# Substitutions in a nanobody against UPF0235 protein GX659_03485

The target is the bacterial UPF0235 protein GX659_03485, and the binder is a 125-residue nanobody. All structures and binding effects here come from computation, and none should be taken as a laboratory measurement.

Target sequence: MDLNFRKTSDGIVLNCRVTPRAKKSAIKGERLGVLQVALNAPPVDGKANEELIRLLSKSTGIPKSRILIIKGLAGRDKSVLFQGVTEKDLVFK

Starting nanobody: QVQLVESGGGSVQAGGSLRLSCAASGRTSSIDNMAWFRQAPGKERENVAVIFLADGGTYYAESVKGRFTISRDNAKNTVYLQMNSLKPEDTAVYYCAAFGAGSYYSSGPDNTNYWGQGTQVTVSS

Structure prediction before any mutation:
């Protein structure tokens, strides 16, 4: 997977595109450096955002406490901060 | 459970400084990070700064890096945003936020994402 991520002093920022109301929550791959994510959740901000964090935490092994949506809270295009990790730690299983 | 009360907003001229405060009360032990977000007219709400409570790590949006500093006073459950070298582009409503583990993950009684009422910051040229 060839993701565009931005190193910060405190971690890694990824961009992702979410598709809500999917049958199953899953990492669908990458398109033009942007993580493609299907979410089994309705497209109301709190529920889709909750499911995104759950899936990212499960897929990477990074605790939810270190994952924060920093942009796109109400939209499908989101920027997500993974605090205290490097790109080597950011493996989607 | 968690109540957030912001203060310190106001009007300043470009180049000026403001300090925002956010007092947290209630079940604050469940909070993993606190943050400042802002929303300018016609724009989406976006992160300005984050402080991670376990290790004191911080994150800043690129537009404010080097000008803004997030800090906290654990004894008072208060988070601050020191805003220096303010620009007209910093004009927005600033919101304090607190997030627990899985902060966007619960819609029921276990919901751990909390927002303050917002405080207006206006920077005139």
């Amino acid at each position: 997977m060839d993701l565009n991520f931005r190193k910060t002093s405190d971690g890694i920022v990824l961009n992702c595109r979410v598709t809500p109301r999917a049958k199953k929550s899953a990492i669908k791959g990458e398109r033009l450096g942007v993580l493609q994510v299907a979410l089994n959740a309705p497209p109301v901000d709190g529920k889709a955002n909750e499911e995104l964090i759950r899936l990212l935490s499960k897929s990477t092994g990074i605790p939810k406490s270190r994952i924060l949506i920093i942009k796109g809270l109400a939209g499908r295009d989101k920027s997500v901060l993974f605090q205290g990790v490097t790109e080597k730690d950011l493996v989607f299983k | 459970q968690v109540q957030l009360v912001e203060s310190g907003g106001g009007s300043v001229q470009a180049g000026g400084s403001l300090r925002l405060s956010c007092a947290a009360s209630g079940r604050t032990s469940s909070i993993d990070n606190m943050a400042w977000f802002r929303q300018a007219p016609g724009k989406e709400r976006e992160n300005v700064a984050v402080i991670f409570l376990a290790d004191g790590g911080t994150y800043y949006a690129e537009s404010v890096k080097g000008r803004f500093t997030i800090s906290r006073d654990n004894a008072k459950n208060t988070v601050y945003l020191q805003m220096n070298s303010l620009k007209p582009e910093d004009t927005a409503v600033y919101y304090c936020a607190a997030f627990g583990a899985g902060s966007y993950y619960s819609s029921g009684p276990d919901n751990t994402n909390y927002w303050g009422q917002g405080t207006q910051v206006t920077v005139s040229s």

Numbering is sequential along each chain, with no antibody scheme. Residues belong to the binder unless identified as the target's.

The starting design sits against the target's strands. In CDR2, Val50 touches target Leu68, Phe52 covers target Leu81 and Gln83, and Tyr59 lies across target Thr8, Val13, Ile70 and Leu81. In the framework, Asn47 forms a backbone hydrogen bond with target Ile70, Glu62 makes a salt bridge with target Arg6, and Phe37 and Trp115 meet target Leu73. CDR1's Asp32 rests on target Ser65, while CDR3 brings Phe99 to target Leu68 and Tyr104 to target Asn49, Ile53, Leu68, Ile69 and Leu73.

Each design is built on and compared with the working design, the best so far.

## Leucine at 52

What does leucine in place of Phe52 do in CDR2?

Result: It is predicted to be highly damaging and is dropped. The ring lay against target Leu81 and Gln83, and with leucine no reliable pose emerges. A smaller, branched side chain may cover this patch poorly.

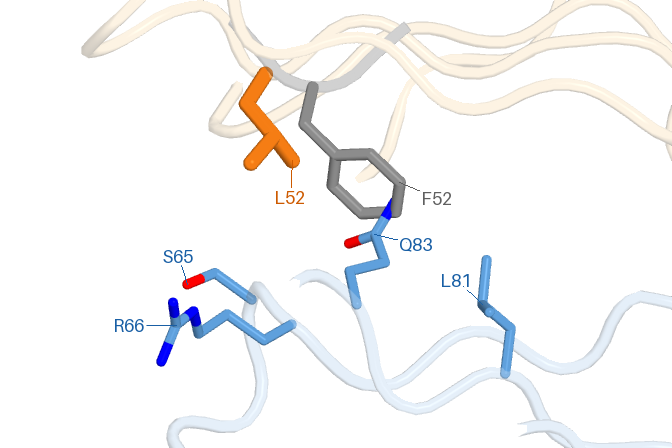
Leucine in place of Phe52 near target Leu81 and Gln83, with the old side chain gray, the new one orange and target residues blue. These views use one predicted model apiece and draw its polar contacts as dashes; only those that persist from model to model count as bonds in the text.

## Leucine at 55, arginine at 59

How does CDR2 take leucine in place of Asp55 and arginine in place of Tyr59?

Result: The design is predicted to bind far more weakly and is set aside. Asp55 hydrogen-bonded to target Gln83, and Tyr59 covered a largely nonpolar patch. The new complex cannot be placed with confidence, and either substitution could be responsible.

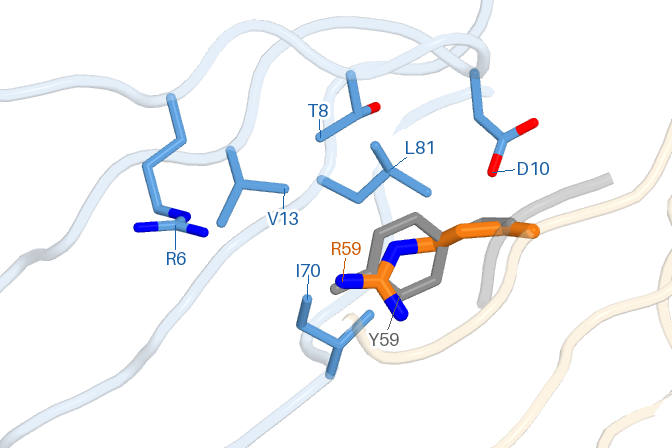
Arginine in place of Tyr59, with target Arg6, Thr8, Val13, Ile70 and Leu81.

## Alanine at 107

What follows from alanine in place of Ser107 in CDR3?

Result: The substitution is predicted to be neutral, so serine stays. Serine only grazed target Lys47, and alanine only grazes target Asp45, suggesting that the hydroxyl contributes little.

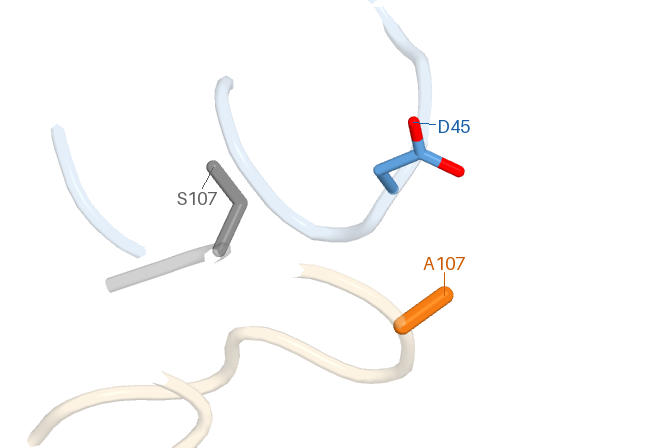
Alanine in place of Ser107 near target Asp45, with the old binder overlaid on the new pose.

## Arginine at 59, asparagine at 107

What about arginine in place of Tyr59 with asparagine in place of Ser107?

Result: The pair is computed to be very unfavorable and is discarded. Again there is no dependable pose. Ser107 had little contact to lose, so suspicion falls on arginine, whose charge would suit target Val13, Ile70 and Leu81 poorly, though it is never tried alone.

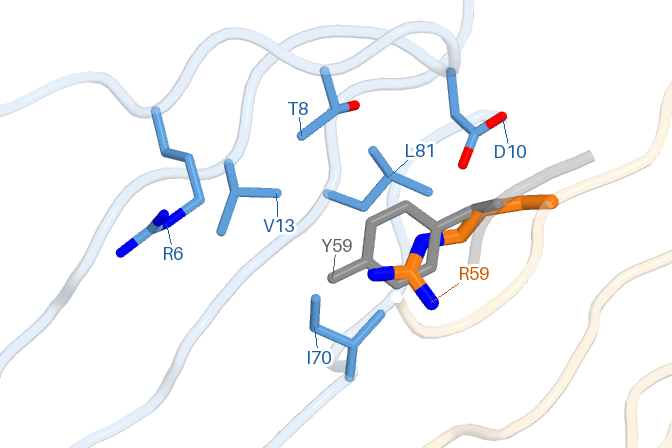
Arginine in place of Tyr59 beside target Thr8, Val13, Ile70 and Leu81.

## Lysine at 55

What happens with lysine in place of Asp55?

Result: It is predicted to be tolerated, without enough gain to be kept. The side-chain hydrogen bond to target Gln83 disappears, but the backbone of Gly56 bonds to that residue instead. Asn33 also bonds to the backbone of target Ser65, and Phe37 reaches target Ile70. These contacts may offset the loss.

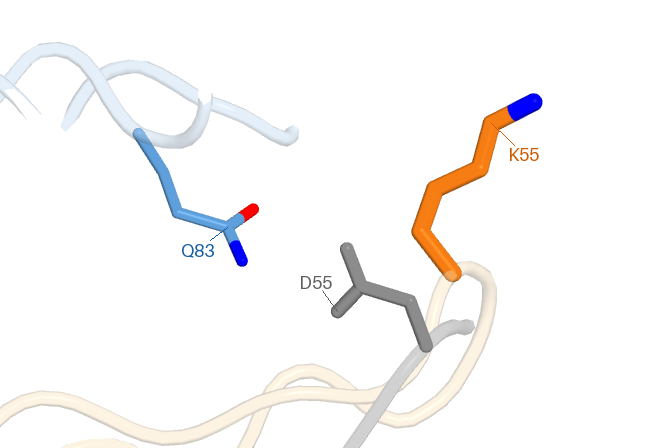
Lysine in place of Asp55, with target Gln83.

## Glycine at 105, leucine at 106

How does CDR3 respond to glycine in place of Tyr105 and leucine in place of Ser106?

Result: The design is predicted to bind more tightly and becomes the working design. Contacts do not explain why: Ser106 merely brushed target Glu50, and Tyr105 and both new residues lack steady target contact. The loop's shape may benefit, but neither substitution can be credited separately.

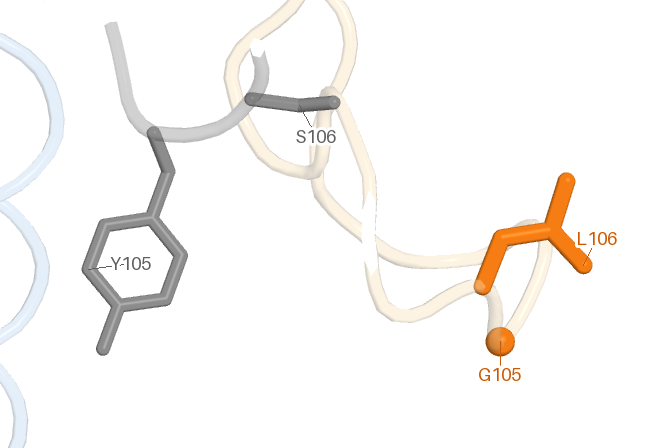
Glycine in place of Tyr105 and leucine in place of Ser106, with the old binder overlaid and no target residue near enough to draw.

## Glutamate at 32, alanine at 107

What comes of glutamate in place of Asp32 together with alanine in place of Ser107?

Result: The combination is predicted to be strongly deleterious and is not kept. The longer acid loosens its contact with target Ser65, while Ala107 skims target Gly46, Asn49 and Glu50. Alanine was neutral earlier, which points to glutamate, although CDR3 has since changed.

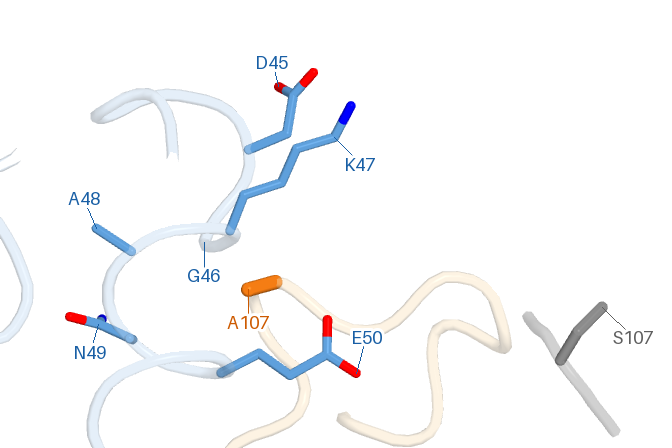
Alanine in place of Ser107 near target Gly46, Asn49 and Glu50, with the old binder overlaid.

## Asparagine at 32

What is the effect of asparagine in place of Asp32?

Result: This design is predicted to bind much more weakly, so aspartate remains. Both residues rest on target Ser65, leaving the loss unexplained by contacts. Aspartate may combine the right length with a charge that suits the flanking target residues Lys64 and Arg66.

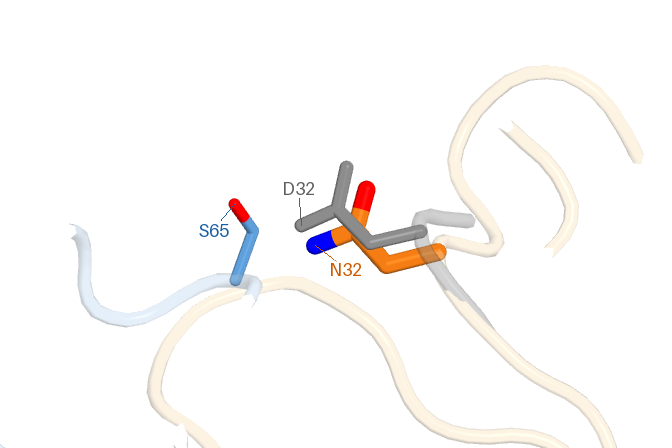
Asparagine in place of Asp32, with target Ser65.

## Aspartate at 57, proline at 58

How does CDR2 fare with aspartate in place of Gly57 and proline in place of Thr58?

Result: The pair is predicted to be severely damaging and is dropped. Gly57 lightly touched target Gln83, and Thr58 target Asp10, but the variant has no trustworthy pose. Both substitutions restrict the backbone and might disturb neighboring Tyr59.

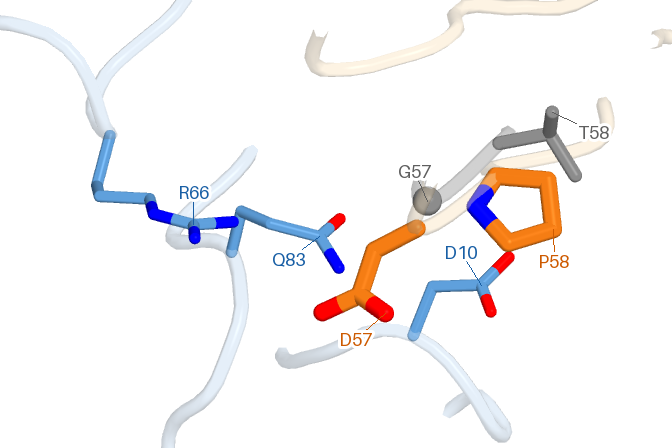
Aspartate in place of Gly57 and proline in place of Thr58, with target Asp10, Arg66 and Gln83.

## Isoleucine at 99

What does isoleucine in place of Phe99 do at the base of CDR3?

Result: It is predicted to be highly advantageous and joins Gly105 and Leu106 in the working design. Isoleucine keeps the contact with target Leu68, but the pose shifts. Tyr104 gains a backbone hydrogen bond to target Glu50 and contacts with target Lys64 and Ser65. The smaller hydrophobic side chain plausibly lets the loop settle into a better fit.

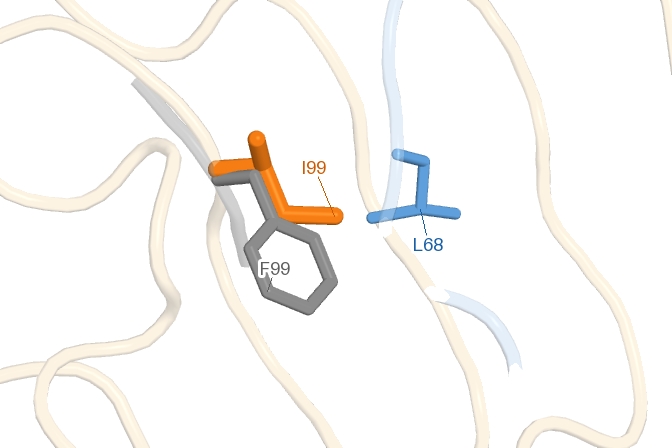
Isoleucine in place of Phe99, with target Leu68.

## Leucine at 105

What changes with leucine in place of Gly105?

Result: The substitution is computed to be unfavorable, and glycine stays. In the shifted pose, glycine's backbone hydrogen-bonds to target Asn49 and Glu50. Leucine makes no lasting contact, and Tyr104 leaves target Ser65 while settling against target Glu50. A side chain here may hinder the backbone's approach to the helix.

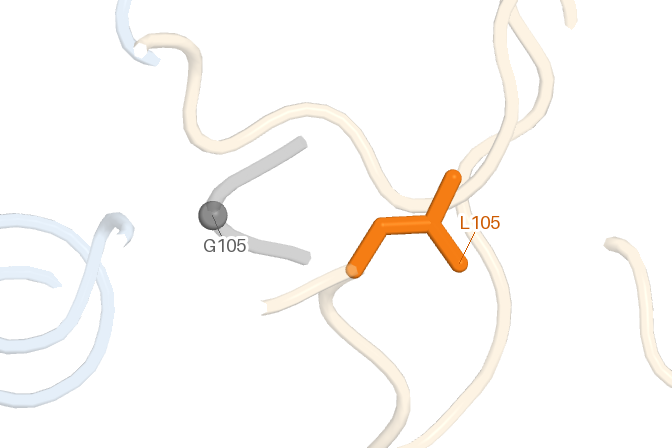
Leucine in place of Gly105, with the old binder overlaid and no target residue within drawing range.

## Serine at 104

How does serine in place of Tyr104 compare?

Result: It is predicted to bind more weakly and is not retained. Serine still touches target Ile53 but loses target Lys64, Ser65 and the bond to target Glu50. Gly105 loses both its bonds too, despite gains in CDR2 with target Leu68 and Asp10. Tyrosine seems to hold this loop in position.

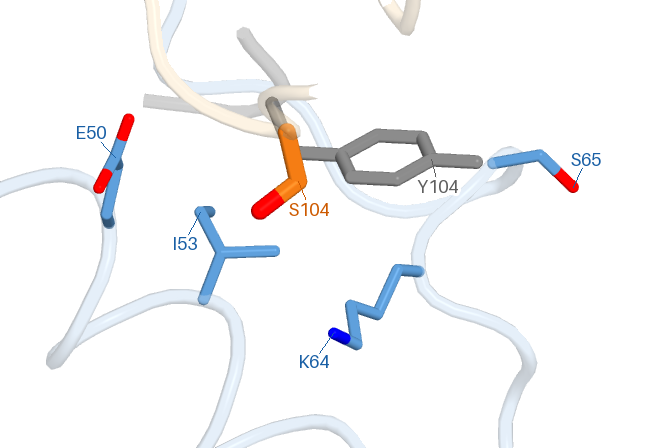
Serine in place of Tyr104, with target Glu50, Ile53, Lys64 and Ser65.

## Serine at 32, arginine at 109

What results from serine in place of Asp32 and, in CDR3, arginine in place of Pro109?

Result: The design is predicted to be markedly deleterious and is discarded. Proline had no steady contact, whereas arginine forms a salt bridge with target Glu50. However, Ser32 scarcely reaches target Ser65, and Tyr104 loses its hold on target Glu50, Ile53 and Ser65. The new bridge apparently cannot make up for these losses.

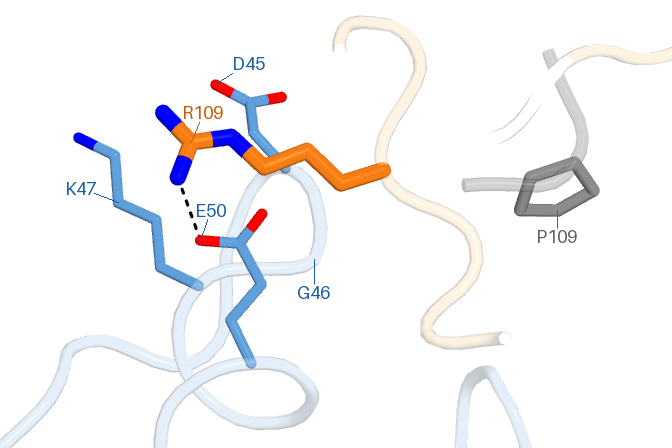
Arginine in place of Pro109 near target Asp45, Lys47 and Glu50, with the old binder overlaid.

## Phenylalanine at 109

What does phenylalanine in place of Pro109 do?

Result: It is computed to be strongly unfavorable, so proline stays. Neither residue contacts the target steadily. Yet Tyr104 loses target Glu50 and Ser65, and Gly105 its bond to target Asn49, while Tyr59 gains target Val13. Proline's rigidity probably shapes CDR3 for those interactions.

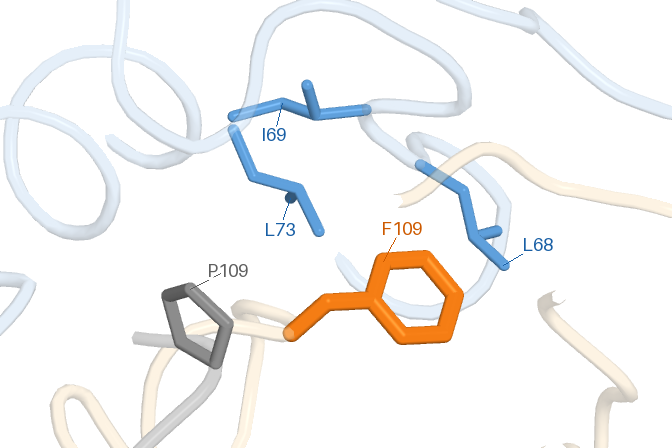
Phenylalanine in place of Pro109, with target Leu68, Ile69 and Leu73 and the old binder overlaid.

## Tryptophan at 55, phenylalanine at 106

What happens with tryptophan in place of Asp55 and phenylalanine in place of Leu106?

Result: The design is predicted to bind far more weakly and is dropped. In the working design, Asp55 only brushes target Arg66 and Gln83, while Leu106 now lies against target Leu73. The variant's pose is too uncertain to interpret, though either ring might crowd the interface.

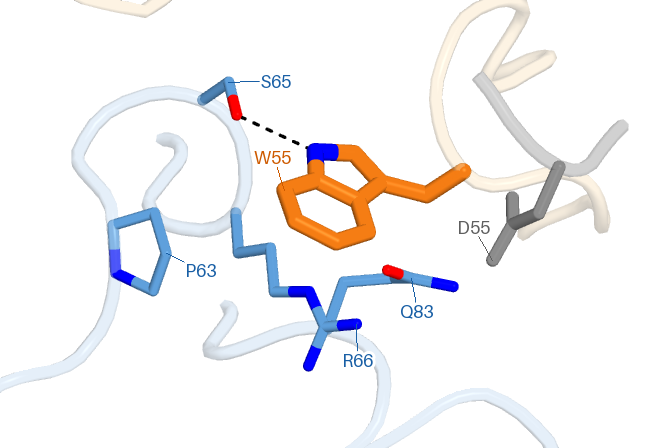
Tryptophan in place of Asp55, with target Pro63, Ser65, Arg66 and Gln83.

## Glutamate at 32, phenylalanine at 104

How do glutamate in place of Asp32 and phenylalanine in place of Tyr104 perform?

Result: Together they are predicted to be very damaging and are not kept. Glu32 still meets target Ser65, but Phe104 retains only target Ile53. Gly105 loses both hydrogen bonds, and Asp110 comes against the like-charged target Asp45. Tyrosine's hydroxyl may matter, but glutamate could also be responsible.

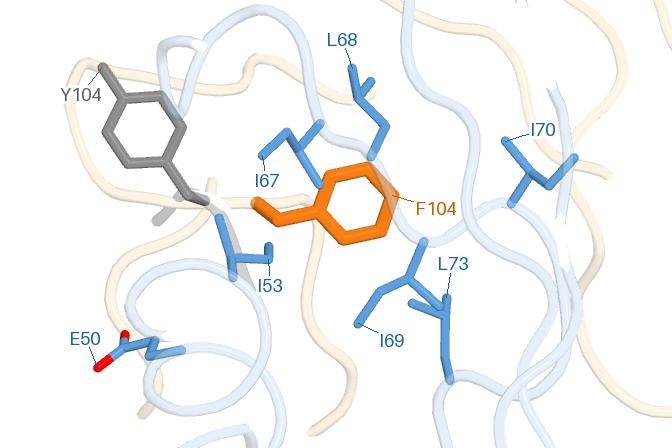
Phenylalanine in place of Tyr104, with target Glu50, Ile53, Leu68 and Ile69.

## Arginine at 33, leucine at 104

What follows from arginine in place of CDR1's Asn33 and leucine in place of Tyr104?

Result: The pair is computed to be highly unfavorable and is set aside. Asn33 bonded to the backbone of target Ser65, and arginine adds bonds to target Lys64 and Ile67. But Asp32 leaves target Ser65, Leu104 touches only target Glu50, and Gly105 loses its bonds. These losses seem to outweigh the gains.

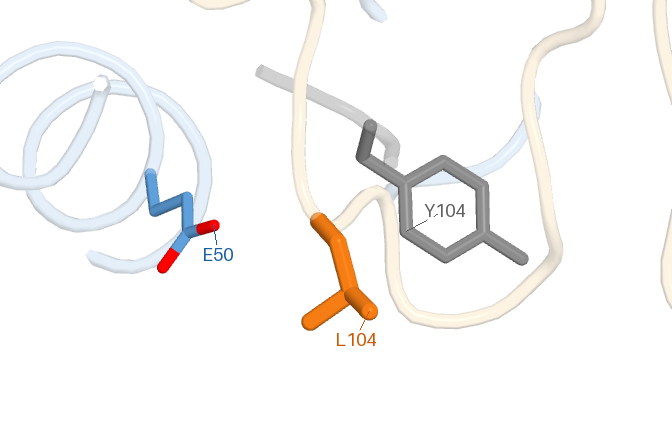
Leucine in place of Tyr104 near target Glu50, with the old binder overlaid.

## Proline at 33, asparagine at 105

What comes of proline in place of Asn33 and asparagine in place of Gly105?

Result: The combination is predicted to be strongly deleterious and is not adopted. Proline cannot donate a hydrogen bond to target Ser65, and Asn105 touches target Asn49 without glycine's backbone bonds. Asp32 and Ile99 lose their contacts, Tyr104 loses its bond, and Asp110 approaches target Glu50, a likely repulsion. Both loops appear disturbed.

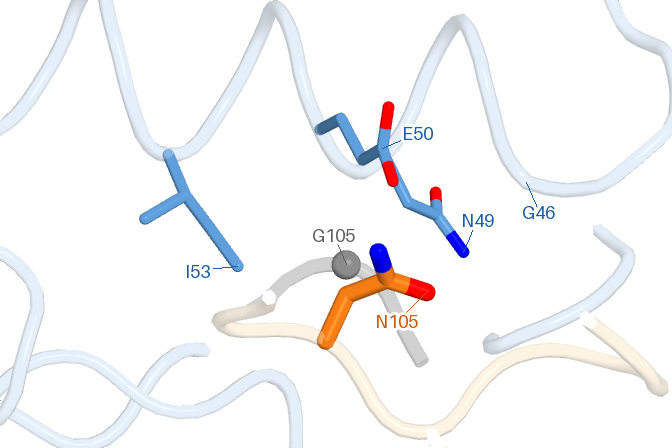
Asparagine in place of Gly105, with target Gly46, Asn49, Glu50 and Ile53.

## The final design and what the target wants

The best design carries isoleucine in place of Phe99, glycine in place of Tyr105 and leucine in place of Ser106. It is predicted to bind far more tightly than the start, with a confidently modelled interface.

Final nanobody: QVQLVESGGGSVQAGGSLRLSCAASGRTSSIDNMAWFRQAPGKERENVAVIFLADGGTYYAESVKGRFTISRDNAKNTVYLQMNSLKPEDTAVYYCAAIGAGSYGLSGPDNTNYWGQGTQVTVSS

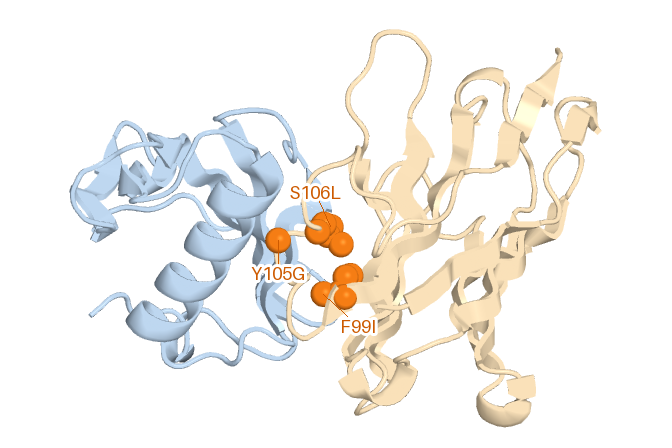
The final complex, with the target pale blue, the binder pale orange and the side chains that differ from the start as orange spheres.

Along the target's strands, the predictions favor aromatic Phe52 over target Leu81 and Gln83, and probably Tyr59 over target Thr8, Ile70 and Leu81. Target Leu68 is better served by compact, hydrophobic Ile99 than by phenylalanine. Phe37, Asn47, Val50, Glu62 and Trp115 also support the interface but are never varied.

At the target's helix, the predictions favor Tyr104 followed by Gly105, whose backbone reaches target Asn49 and Glu50. Leu106 covers target Leu73, and Pro109 appears to support the loop. Beside target Ser65, the preference is for short, acidic Asp32, with Asn33 supplying a hydrogen bond.

The predictions argue against replacing Asp32, Phe52, Tyr104 or Pro109, adding a side chain at 105, and probably placing arginine at 59. Lysine at 55 and alanine at 107 are tolerated in the starting design, but designs that gain a polar contact while unsettling Tyr104 and Gly105 fare poorly.